# Antibody recognition of ribosome-binding factor A

The target was bacterial ribosome-binding factor A: MHGRRIDRIEEQLRIELSEVIEREIQDPRIGLVTVTRVKVSPDLRHARVFVTVLGGEDQRKKTIEGLRSAASYIRRCVSQRLQHLKRMPELTFGYDESVEKGIRIEELLDQIKSNDDS

The starting design was an antibody Fv: VH: QVQLQQSGPRLVRPSQTLSLTCAISGDSISSSRYFWSWIRQSPSRGLEWLGRTYYSSSWSNDYAVSVKSRITVNPDTSRNQFTLQLNSVTPEDTALYYCARERIDSGGGYTHFFDYWGQGTLVTVSS VL: QSALTQPASVSGSPGQSITISCTGTSSDVRRAFFVNWYQQHPDKAPKVLLYENSNRPSGVSSRFSGSKSGNTASLTISGLQAEDQADYHCSSLVRRTIEVFGGGTKLTVL

Modelled complex:
Amino acid sequence: MHGRRIDRIEEQLRIELSEVIEREIQDPRIGLVTVTRVKVSPDLRHARVFVTVLGGEDQRKKTIEGLRSAASYIRRCVSQRLQHLKRMPELTFGYDESVEKGIRIEELLDQIKSNDDS
Amino acid sequence: QVQLQQSGPRLVRPSQTLSLTCAISGDSISSSRYFWSWIRQSPSRGLEWLGRTYYSSSWSNDYAVSVKSRITVNPDTSRNQFTLQLNSVTPEDTALYYCARERIDSGGGYTHFFDYWGQGTLVTVSS
Amino acid sequence: QSALTQPASVSGSPGQSITISCTGTSSDVRRAFFVNWYQQHPDKAPKVLLYENSNRPSGVSSRFSGSKSGNTASLTISGLQAEDQADYHCSSLVRRTIEVFGGGTKLTVL
């Protein structure tokens, strides 16, 4: 399994998810969404999609709820755009908590890499 | 079977508040599959969507820009109904007012349209 | 002030096909442009004919069909019948949360 292939799939998904959410979804619950990153499981069966949402907490909650209820439809739309993938991963949506938590996540990932090296 | 039954006064004086009620039977106002809208119709402006209320984690509203400063749409879950309040009316608010159910999710895709409408209430704004 | 433009009237004879257009503004090109079509007979509430450009709800005749090209959606009525005489309205979401209607088209069956 190649990390470079997973990174490429993650970036392709980020781009196509951004397009599908902007162009193919007509749901008033879903506000202005930015797909910040996508993390695909090593077996390529699951993808976590991280988003930010313009607006307050209420807009965030209803946008996440809308994306989650649309997950199967979004997956189908992206699958049609990425026909070279044999299997489109199942999608889960979550809010990207921000730069501060991003820094903490990087620290945790560094700790995991250090343990693996030991 | 879903039915939307409207009620409210048919004559309102300028500067007052227009208030209408839409009672829902055969469905729950709290259903996450539907939005609940008010739409009006006049010869000069045709059909004009005014606003909606819906439940998704909490109660939310969206309002048309043209009336946003004057409109409130409120759910009443205990009576399974929703109301329109339009403040500071003028004769240009004279119209046939409809409530309507807005279908959002039909069979796994994102589909929205107004599938059930109330009978309509002609509201005249004049002194 | 409508973001959707329809012809004010169209006419046709029984058995003919007619098309009603609904054109969105260029500012909607980046956003989803999905159009719903409603039929309204006199003194009645509107009734949905098509949703998301071309889909028919159960109970709507296959004589009604729809398409979209760019920012223009079209409703086509084939095999025109006397009961098709009505007003026809298109609608769409603008900025994802705001519903707008076109000005409406009066169809006259000659």

The site centred on a target loop running from Glu24 to Gly31. Beside it lay helical residues Ile21 to Arg23 and a helical face stretching from Asp58 to Arg76. Together they offered charged side chains, backbone hydrogen-bonding groups and nonpolar surfaces such as Pro28 and Ala70.

Antibody residues are labelled heavy or light, and residues with neither label belong to the target. Numbering is sequential along each chain. Structures and binding changes alike reflect computed predictions of each variant's interface, not measurements.

## 1. Light R30P

Light R30P was predicted to be harmless, ranking about level with the start. The arginine in CDR-L1 had no consistent target contact, and proline only grazed Gln26. Elsewhere, heavy Tyr110 lost its hydrogen bonds to Asp27 and Arg29 and its packing against Ala70; the contacts did not explain why this cost so little. The start remained the running best.

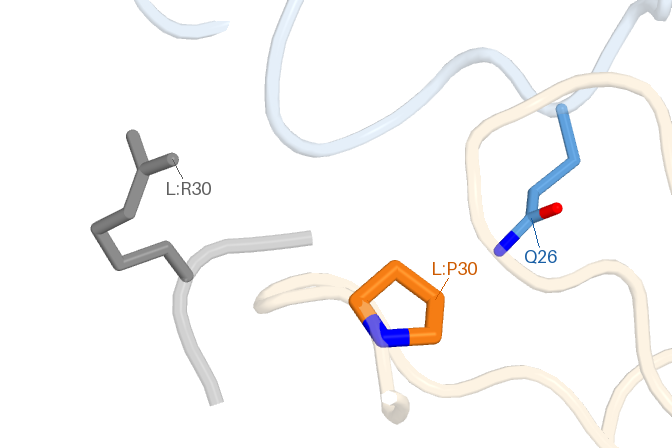
Light R30P near Gln26, with the old binder superposed on the new pose, the old side chain in gray, the new in orange and target residues in blue. These views use one predicted model apiece and draw its polar contacts as dashes; the text goes by what most predictions agree on, which may be fewer bonds.

## 2. Heavy S56R

Heavy S56R was predicted to be very harmful and was discarded. This CDR-H2 serine had rested against Arg29 and hydrogen-bonded to Glu65. The variant could not be placed reliably on the target. A long, positive side chain probably fitted poorly beside Arg29, where a compact hydroxyl group had sufficed to reach Glu65.

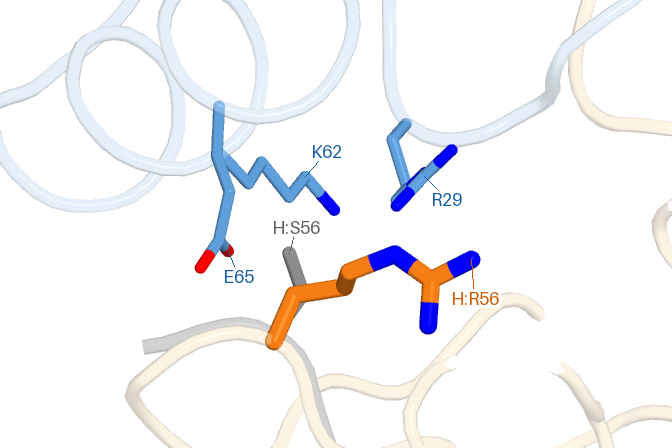
Heavy S56R, superposed on the earlier pose, with Arg29, Lys62 and Glu65.

## 3. Heavy S58A + heavy I104L + light R96W

The prediction for heavy S58A + heavy I104L + light R96W was harmful, so none was kept. Heavy Ser58 had only brushed Asp58, and heavy Ile104 had brushed Asp27 and Arg29. Light Arg96 in CDR-L3, by contrast, had hydrogen-bonded to the backbone of Ile21 and Ile25 while lying against Asp27 and Ile30.

No dependable pose emerged. Tryptophan lacks arginine's flexibility and array of donors, making it the likeliest cause, although it was not tested alone.

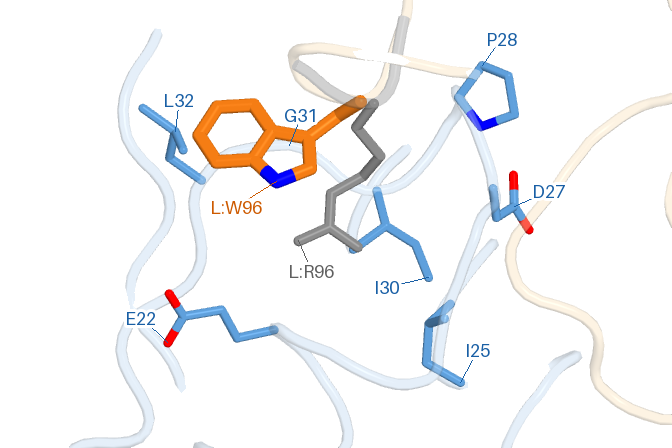
Light R96W, overlaid on the earlier pose, near Ile25, Asp27, Pro28 and Ile30.

## 4. Heavy G108L + heavy Y110V

Together, heavy G108L + heavy Y110V were predicted to be harmless, leaving the running best unchanged. In CDR-H3, heavy Tyr110 had hydrogen-bonded to Asp27, Arg29 and Ser69 and packed against Asp27, Ala70 and Tyr73. Valine retained only the Tyr73 packing. Light Phe34 also lost its packing with Glu24, and light Arg96 its bond to Ile21.

The new leucine lightly touched Tyr73 and Arg76, where glycine had grazed only Tyr73. It may have compensated, but such faint contacts hardly explained the even result.

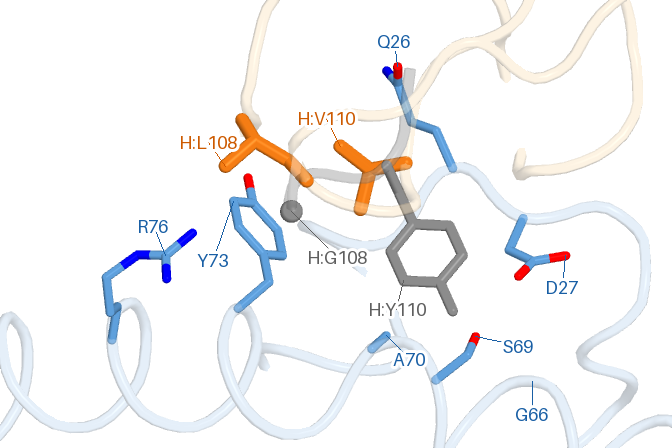
Heavy G108L + heavy Y110V with Asp27, Ser69, Ala70, Tyr73 and Arg76.

## 5. Heavy R52Y

On its own, heavy R52Y was predicted to be severely harmful, and it was dropped. The CDR-H2 arginine had lain against Pro28, whereas the tyrosine variant had no trustworthy pose. Aromatic rings often pair well with proline, but this position may have needed arginine's flexible shape or its charge.

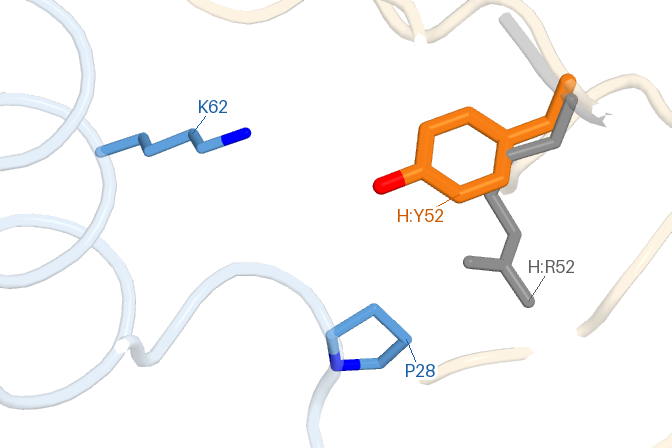
Heavy R52Y, placed on the earlier pose, beside Pro28 and Lys62.

## 6. Heavy F35Y + heavy Y54R + light S92P

Combining heavy F35Y + heavy Y54R + light S92P was predicted to be very harmful, and the start stood. Heavy Phe35 in CDR-H1 had covered Pro28 and Arg29, while heavy Tyr54 had leaned on Arg29 and hydrogen-bonded to Lys62. Light Ser92 had scarcely reached Gln26.

The new arrangement was uncertain. Arginine between two positive target residues could have been repelled, though the added hydroxyl or a proline-constrained CDR-L3 could also have been responsible.

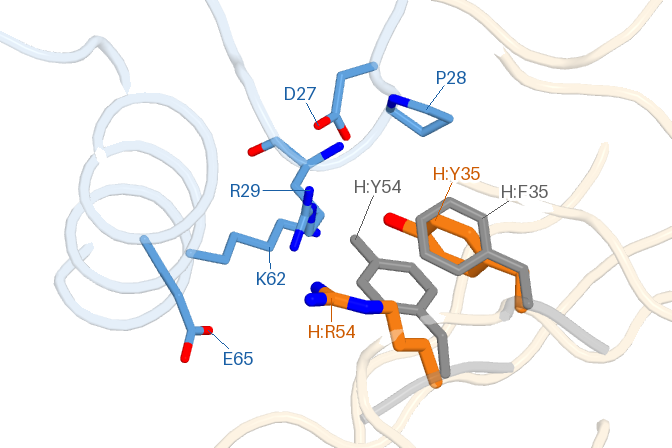
Heavy F35Y + heavy Y54R, superposed on the earlier pose, with Pro28, Arg29 and Lys62.

## 7. Heavy S56H + light R96L

Heavy S56H + light R96L was predicted to be strongly harmful and went no further. The pair replaced both the serine bonded to Glu65 and the arginine that held the target loop's backbone, and the resulting pose was unreliable. Leucine has no side-chain donor, and histidine may have crowded Arg29; their effects could not be separated.

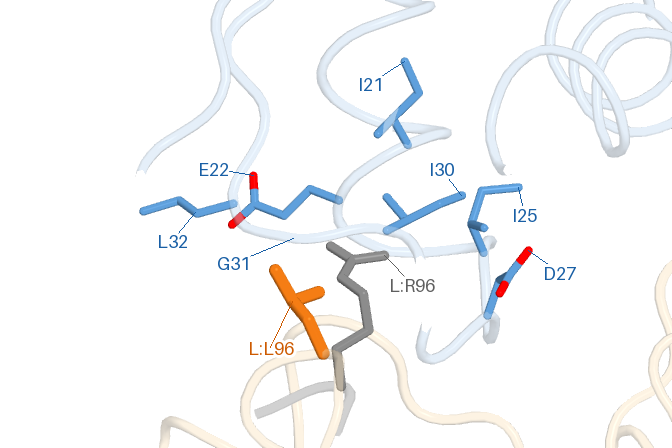
Light R96L among Ile21, Ile25, Asp27 and Ile30.

## 8. Heavy S56K + heavy S57N

A very harmful effect was predicted for heavy S56K + heavy S57N, so both serines stayed. Each had hydrogen-bonded to Glu65, and the variant gave no credible pose. Lysine could in principle pair with glutamate, but larger side chains may have spoiled the close approach of CDR-H2, consistent with heavy S56R.

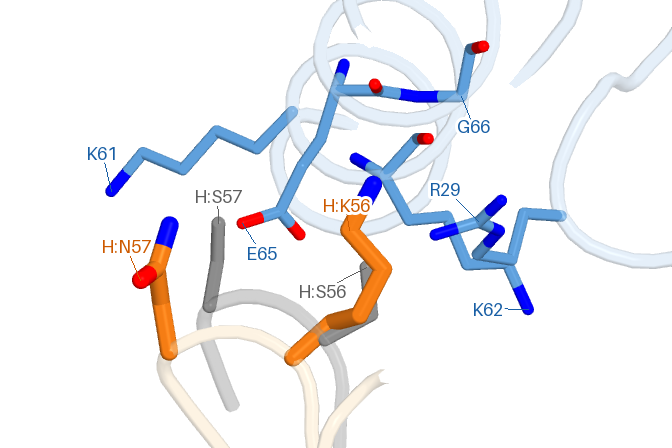
Heavy S56K + heavy S57N, overlaid on the earlier pose, near Arg29, Lys61, Lys62 and Glu65.

## 9. Heavy G109K + heavy Y110H + light A32M

Heavy G109K + heavy Y110H + light A32M was predicted to be helpful and became the running best. Light Ala32 in CDR-L1 had merely skimmed Glu22 and Arg23, whereas methionine packed against Arg23 and Ile25. Heavy His110 kept the Asp27 hydrogen bond and lay against Asp27, Ser69 and Ala70, but lacked tyrosine's bonds to Arg29 and Ser69. Heavy Lys109 grazed Arg76 as well as Tyr73, and light Glu52 gained a hydrogen bond to Tyr73.

Methionine's longer nonpolar reach plausibly contributed, but the gain belonged to the combination.

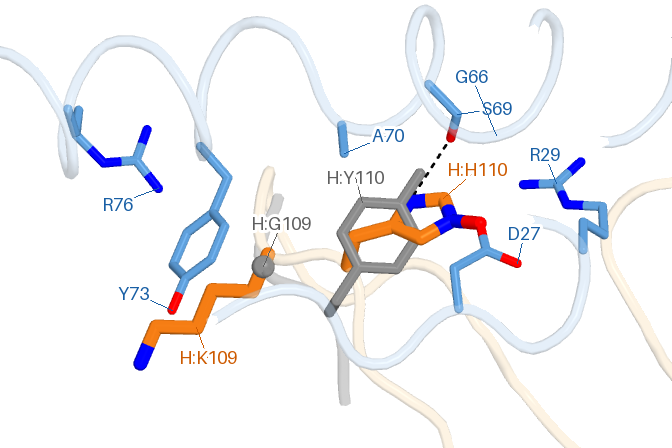
Heavy G109K + heavy Y110H with Asp27, Ser69, Ala70, Tyr73 and Arg76.

## 10. Heavy T111E

Added to design 9, heavy T111E was predicted to be harmful and was not retained. The CDR-H3 threonine had lightly touched Gln26, while glutamate found no lasting partner. Heavy His110 exchanged its Asp27 hydrogen bond for packing and a backbone bond with Gln26, and heavy Tyr54 lost its hold on Lys62. The cost therefore seemed to arise indirectly, from a shifted interface.

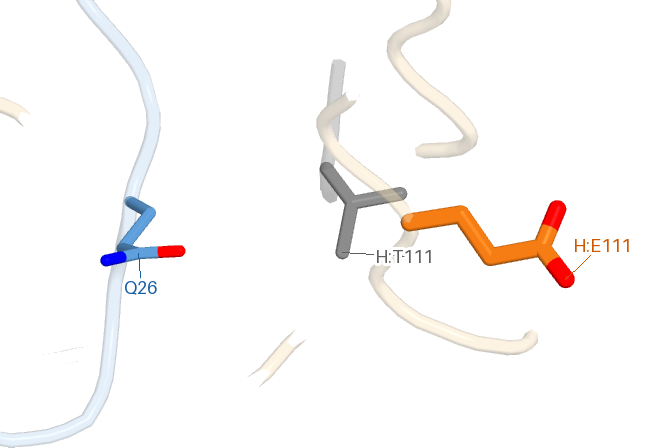
Heavy T111E beside Gln26.

## 11. Heavy H110Y + heavy H112L

The pair heavy H110Y + heavy H112L was predicted to be helpful, replacing design 9 as the running best. The restored tyrosine bonded to Arg29 and Ser69 as well as Asp27, and added packing against Ile25 and Tyr73. Leucine sat against Pro28, as heavy His112 had, while light Glu52 lost its bond to Tyr73.

Tyrosine probably bridged the target's loop and helix better than histidine, and leucine may have better suited the nonpolar proline ring. Neither effect was isolated.

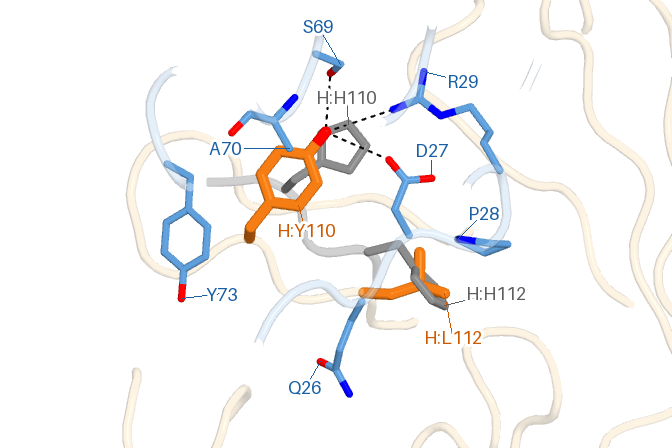
Heavy H110Y + heavy H112L with Asp27, Pro28, Arg29, Ser69 and Tyr73.

## 12. Heavy K109D + light F34H

Heavy K109D + light F34H was predicted to be harmless but brought no advantage, so design 11 stood. Aspartate packed against Tyr73, which lysine had only brushed. In CDR-L1, histidine preserved phenylalanine's contact with Gln26 but not with Glu24. A gain and a loss may have cancelled, or both may have mattered little.

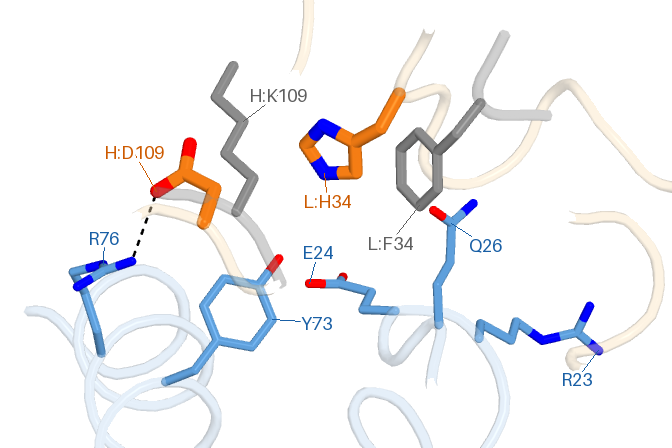
Heavy K109D + light F34H near Glu24, Gln26, Tyr73 and Arg76.

## 13. Heavy S58L + heavy Y110F + heavy T111S

As a group, heavy S58L + heavy Y110F + heavy T111S were predicted to be very harmful and were set aside. Heavy Ser58 and heavy Thr111 had made only marginal contacts, with Asp58 and Gln26 respectively. Phenylalanine removed the hydroxyl from a tyrosine bonded to Asp27, Arg29 and Ser69. That loss was a plausible cause, but without a reliable pose, leucine's bulk or the change at heavy position 111 could not be excluded.

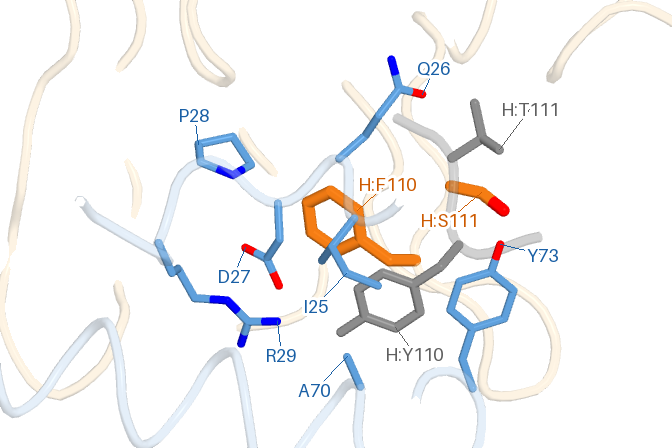
Heavy Y110F + heavy T111S, placed on the earlier pose, with Gln26, Asp27, Arg29 and Tyr73.

## 14. Heavy G108D

The single substitution heavy G108D was predicted to be helpful and gave a new running best. Glycine and aspartate both made a backbone hydrogen bond with Arg76, so no new contact explained the gain. A negative charge near that arginine may have added attraction, or replacing glycine may have steadied CDR-H3.

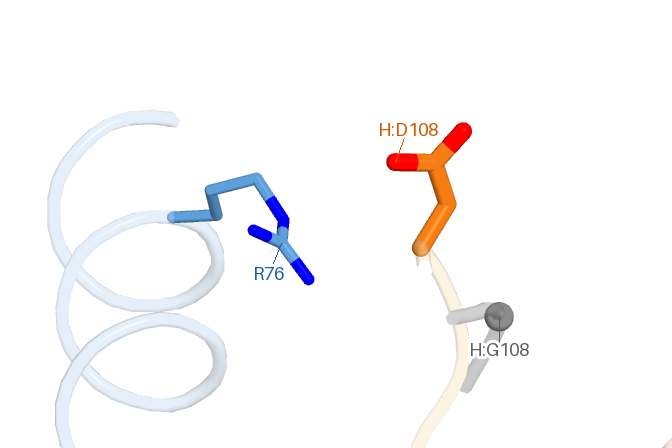
Heavy G108D beside Arg76.

## 15. Heavy Y110T

Against design 14, heavy Y110T was predicted to be severely harmful, and tyrosine stayed. Threonine kept only the packing against Tyr73, giving up the hydrogen bonds and the contacts with Ile25, Asp27, Ser69 and Ala70. It was probably too short to span loop and helix. The similarly sized valine had been tolerated alongside heavy G108L, however, so the cost apparently also depended on polarity or on the surrounding sequence.

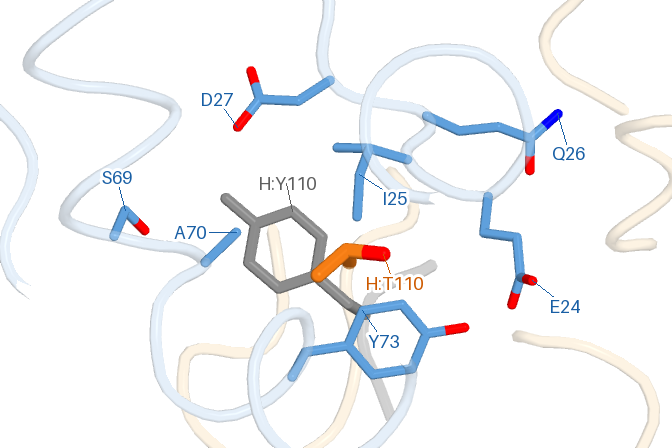
Heavy Y110T among Ile25, Asp27, Ser69, Ala70 and Tyr73.

## 16. Heavy S56D + light R96P

For heavy S56D + light R96P, the prediction was very harmful, and neither was carried forward. In the running best, the serine bonded to Glu65 and the arginine to the backbone of Ile21, Ile25 and Ile30. The variant's placement was unresolved. Aspartate may have repelled Glu65, and proline could donate none of arginine's hydrogen bonds; either might have caused the decline.

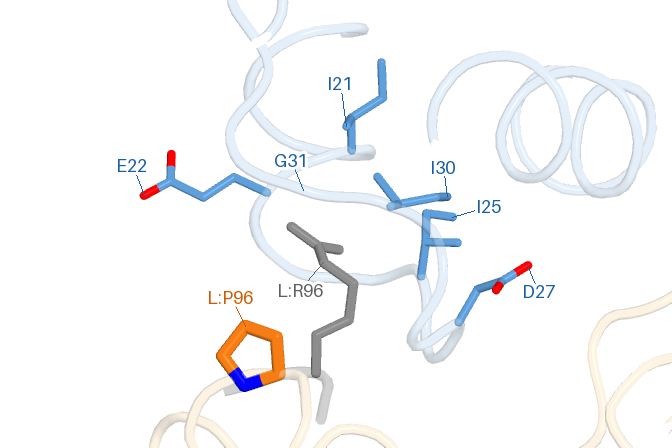
Light R96P, superposed on the earlier pose, near Ile21, Ile25, Asp27 and Ile30.

## 17. Heavy K109G

Heavy K109G, a return to the starting residue, was predicted to be helpful and was kept. Lysine had only grazed Arg76, and glycine made faint contact with both Tyr73 and Arg76. Meanwhile, light Arg96 gained packing against Ile25 and a bond to the backbone of Gly31. Because aspartate had brought no gain in design 12, albeit with a second substitution, glycine's small size or flexibility may have mattered more than removal of the positive charge.

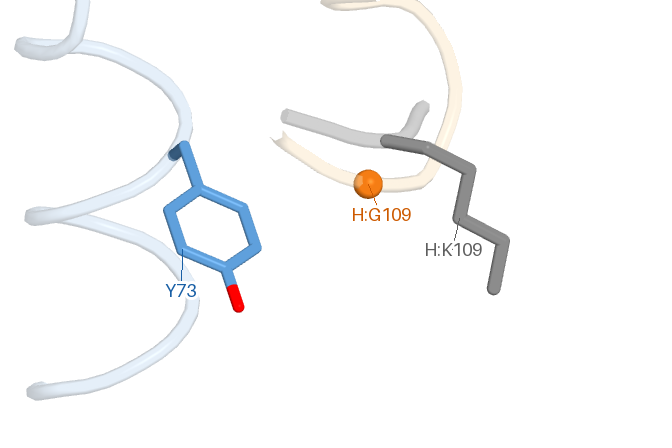
Heavy K109G beside Tyr73.

## What the predictions favored

Design 17 was the best overall, with predicted binding far better than the start, from which it differed by heavy G108D + heavy H112L + light A32M.

Its sequence was: VH: QVQLQQSGPRLVRPSQTLSLTCAISGDSISSSRYFWSWIRQSPSRGLEWLGRTYYSSSWSNDYAVSVKSRITVNPDTSRNQFTLQLNSVTPEDTALYYCARERIDSGDGYTLFFDYWGQGTLVTVSS VL: QSALTQPASVSGSPGQSITISCTGTSSDVRRMFFVNWYQQHPDKAPKVLLYENSNRPSGVSSRFSGSKSGNTASLTISGLQAEDQADYHCSSLVRRTIEVFGGGTKLTVL

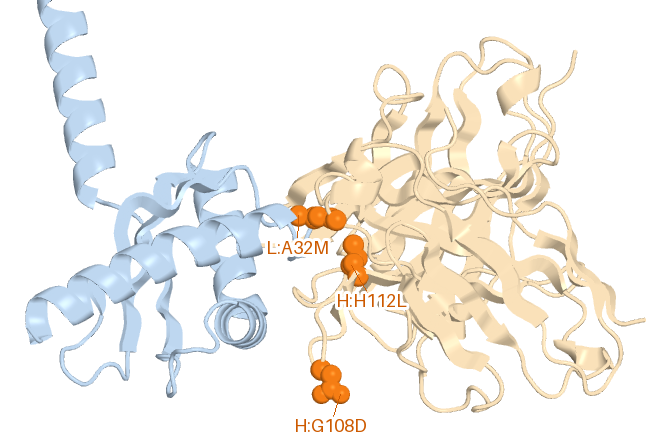
The whole final complex, with the target in pale blue, the antibody in pale orange and side chains that differ from the start as orange spheres.

In this confidently modelled interface, the predictions favored two long hydrogen-bonding side chains on the target loop. Heavy Tyr110 linked Asp27 and Arg29 to the helix at Ser69, Ala70 and Tyr73, while light Arg96 held the backbone of Ile21, Ile30 and Gly31. Largely nonpolar packing surrounded them: heavy Phe35, heavy Leu112 and light Thr97 met Pro28, and light Met32, light Phe34 and light Leu93 met Gln26.

Along the helical face, they favored small hydroxyl side chains at heavy positions 56 and 57 for Glu65, and heavy Tyr54 between Arg29 and Lys62. Near Arg76, they preferred aspartate followed by glycine at heavy positions 108 and 109.

Single substitutions argued against arginine at heavy 56, tyrosine in place of heavy Arg52, threonine at heavy 110 and glutamate at heavy 111. Every design that replaced light Arg96 or heavy Tyr54 was also predicted to bind worse, although that evidence came only from combined substitutions.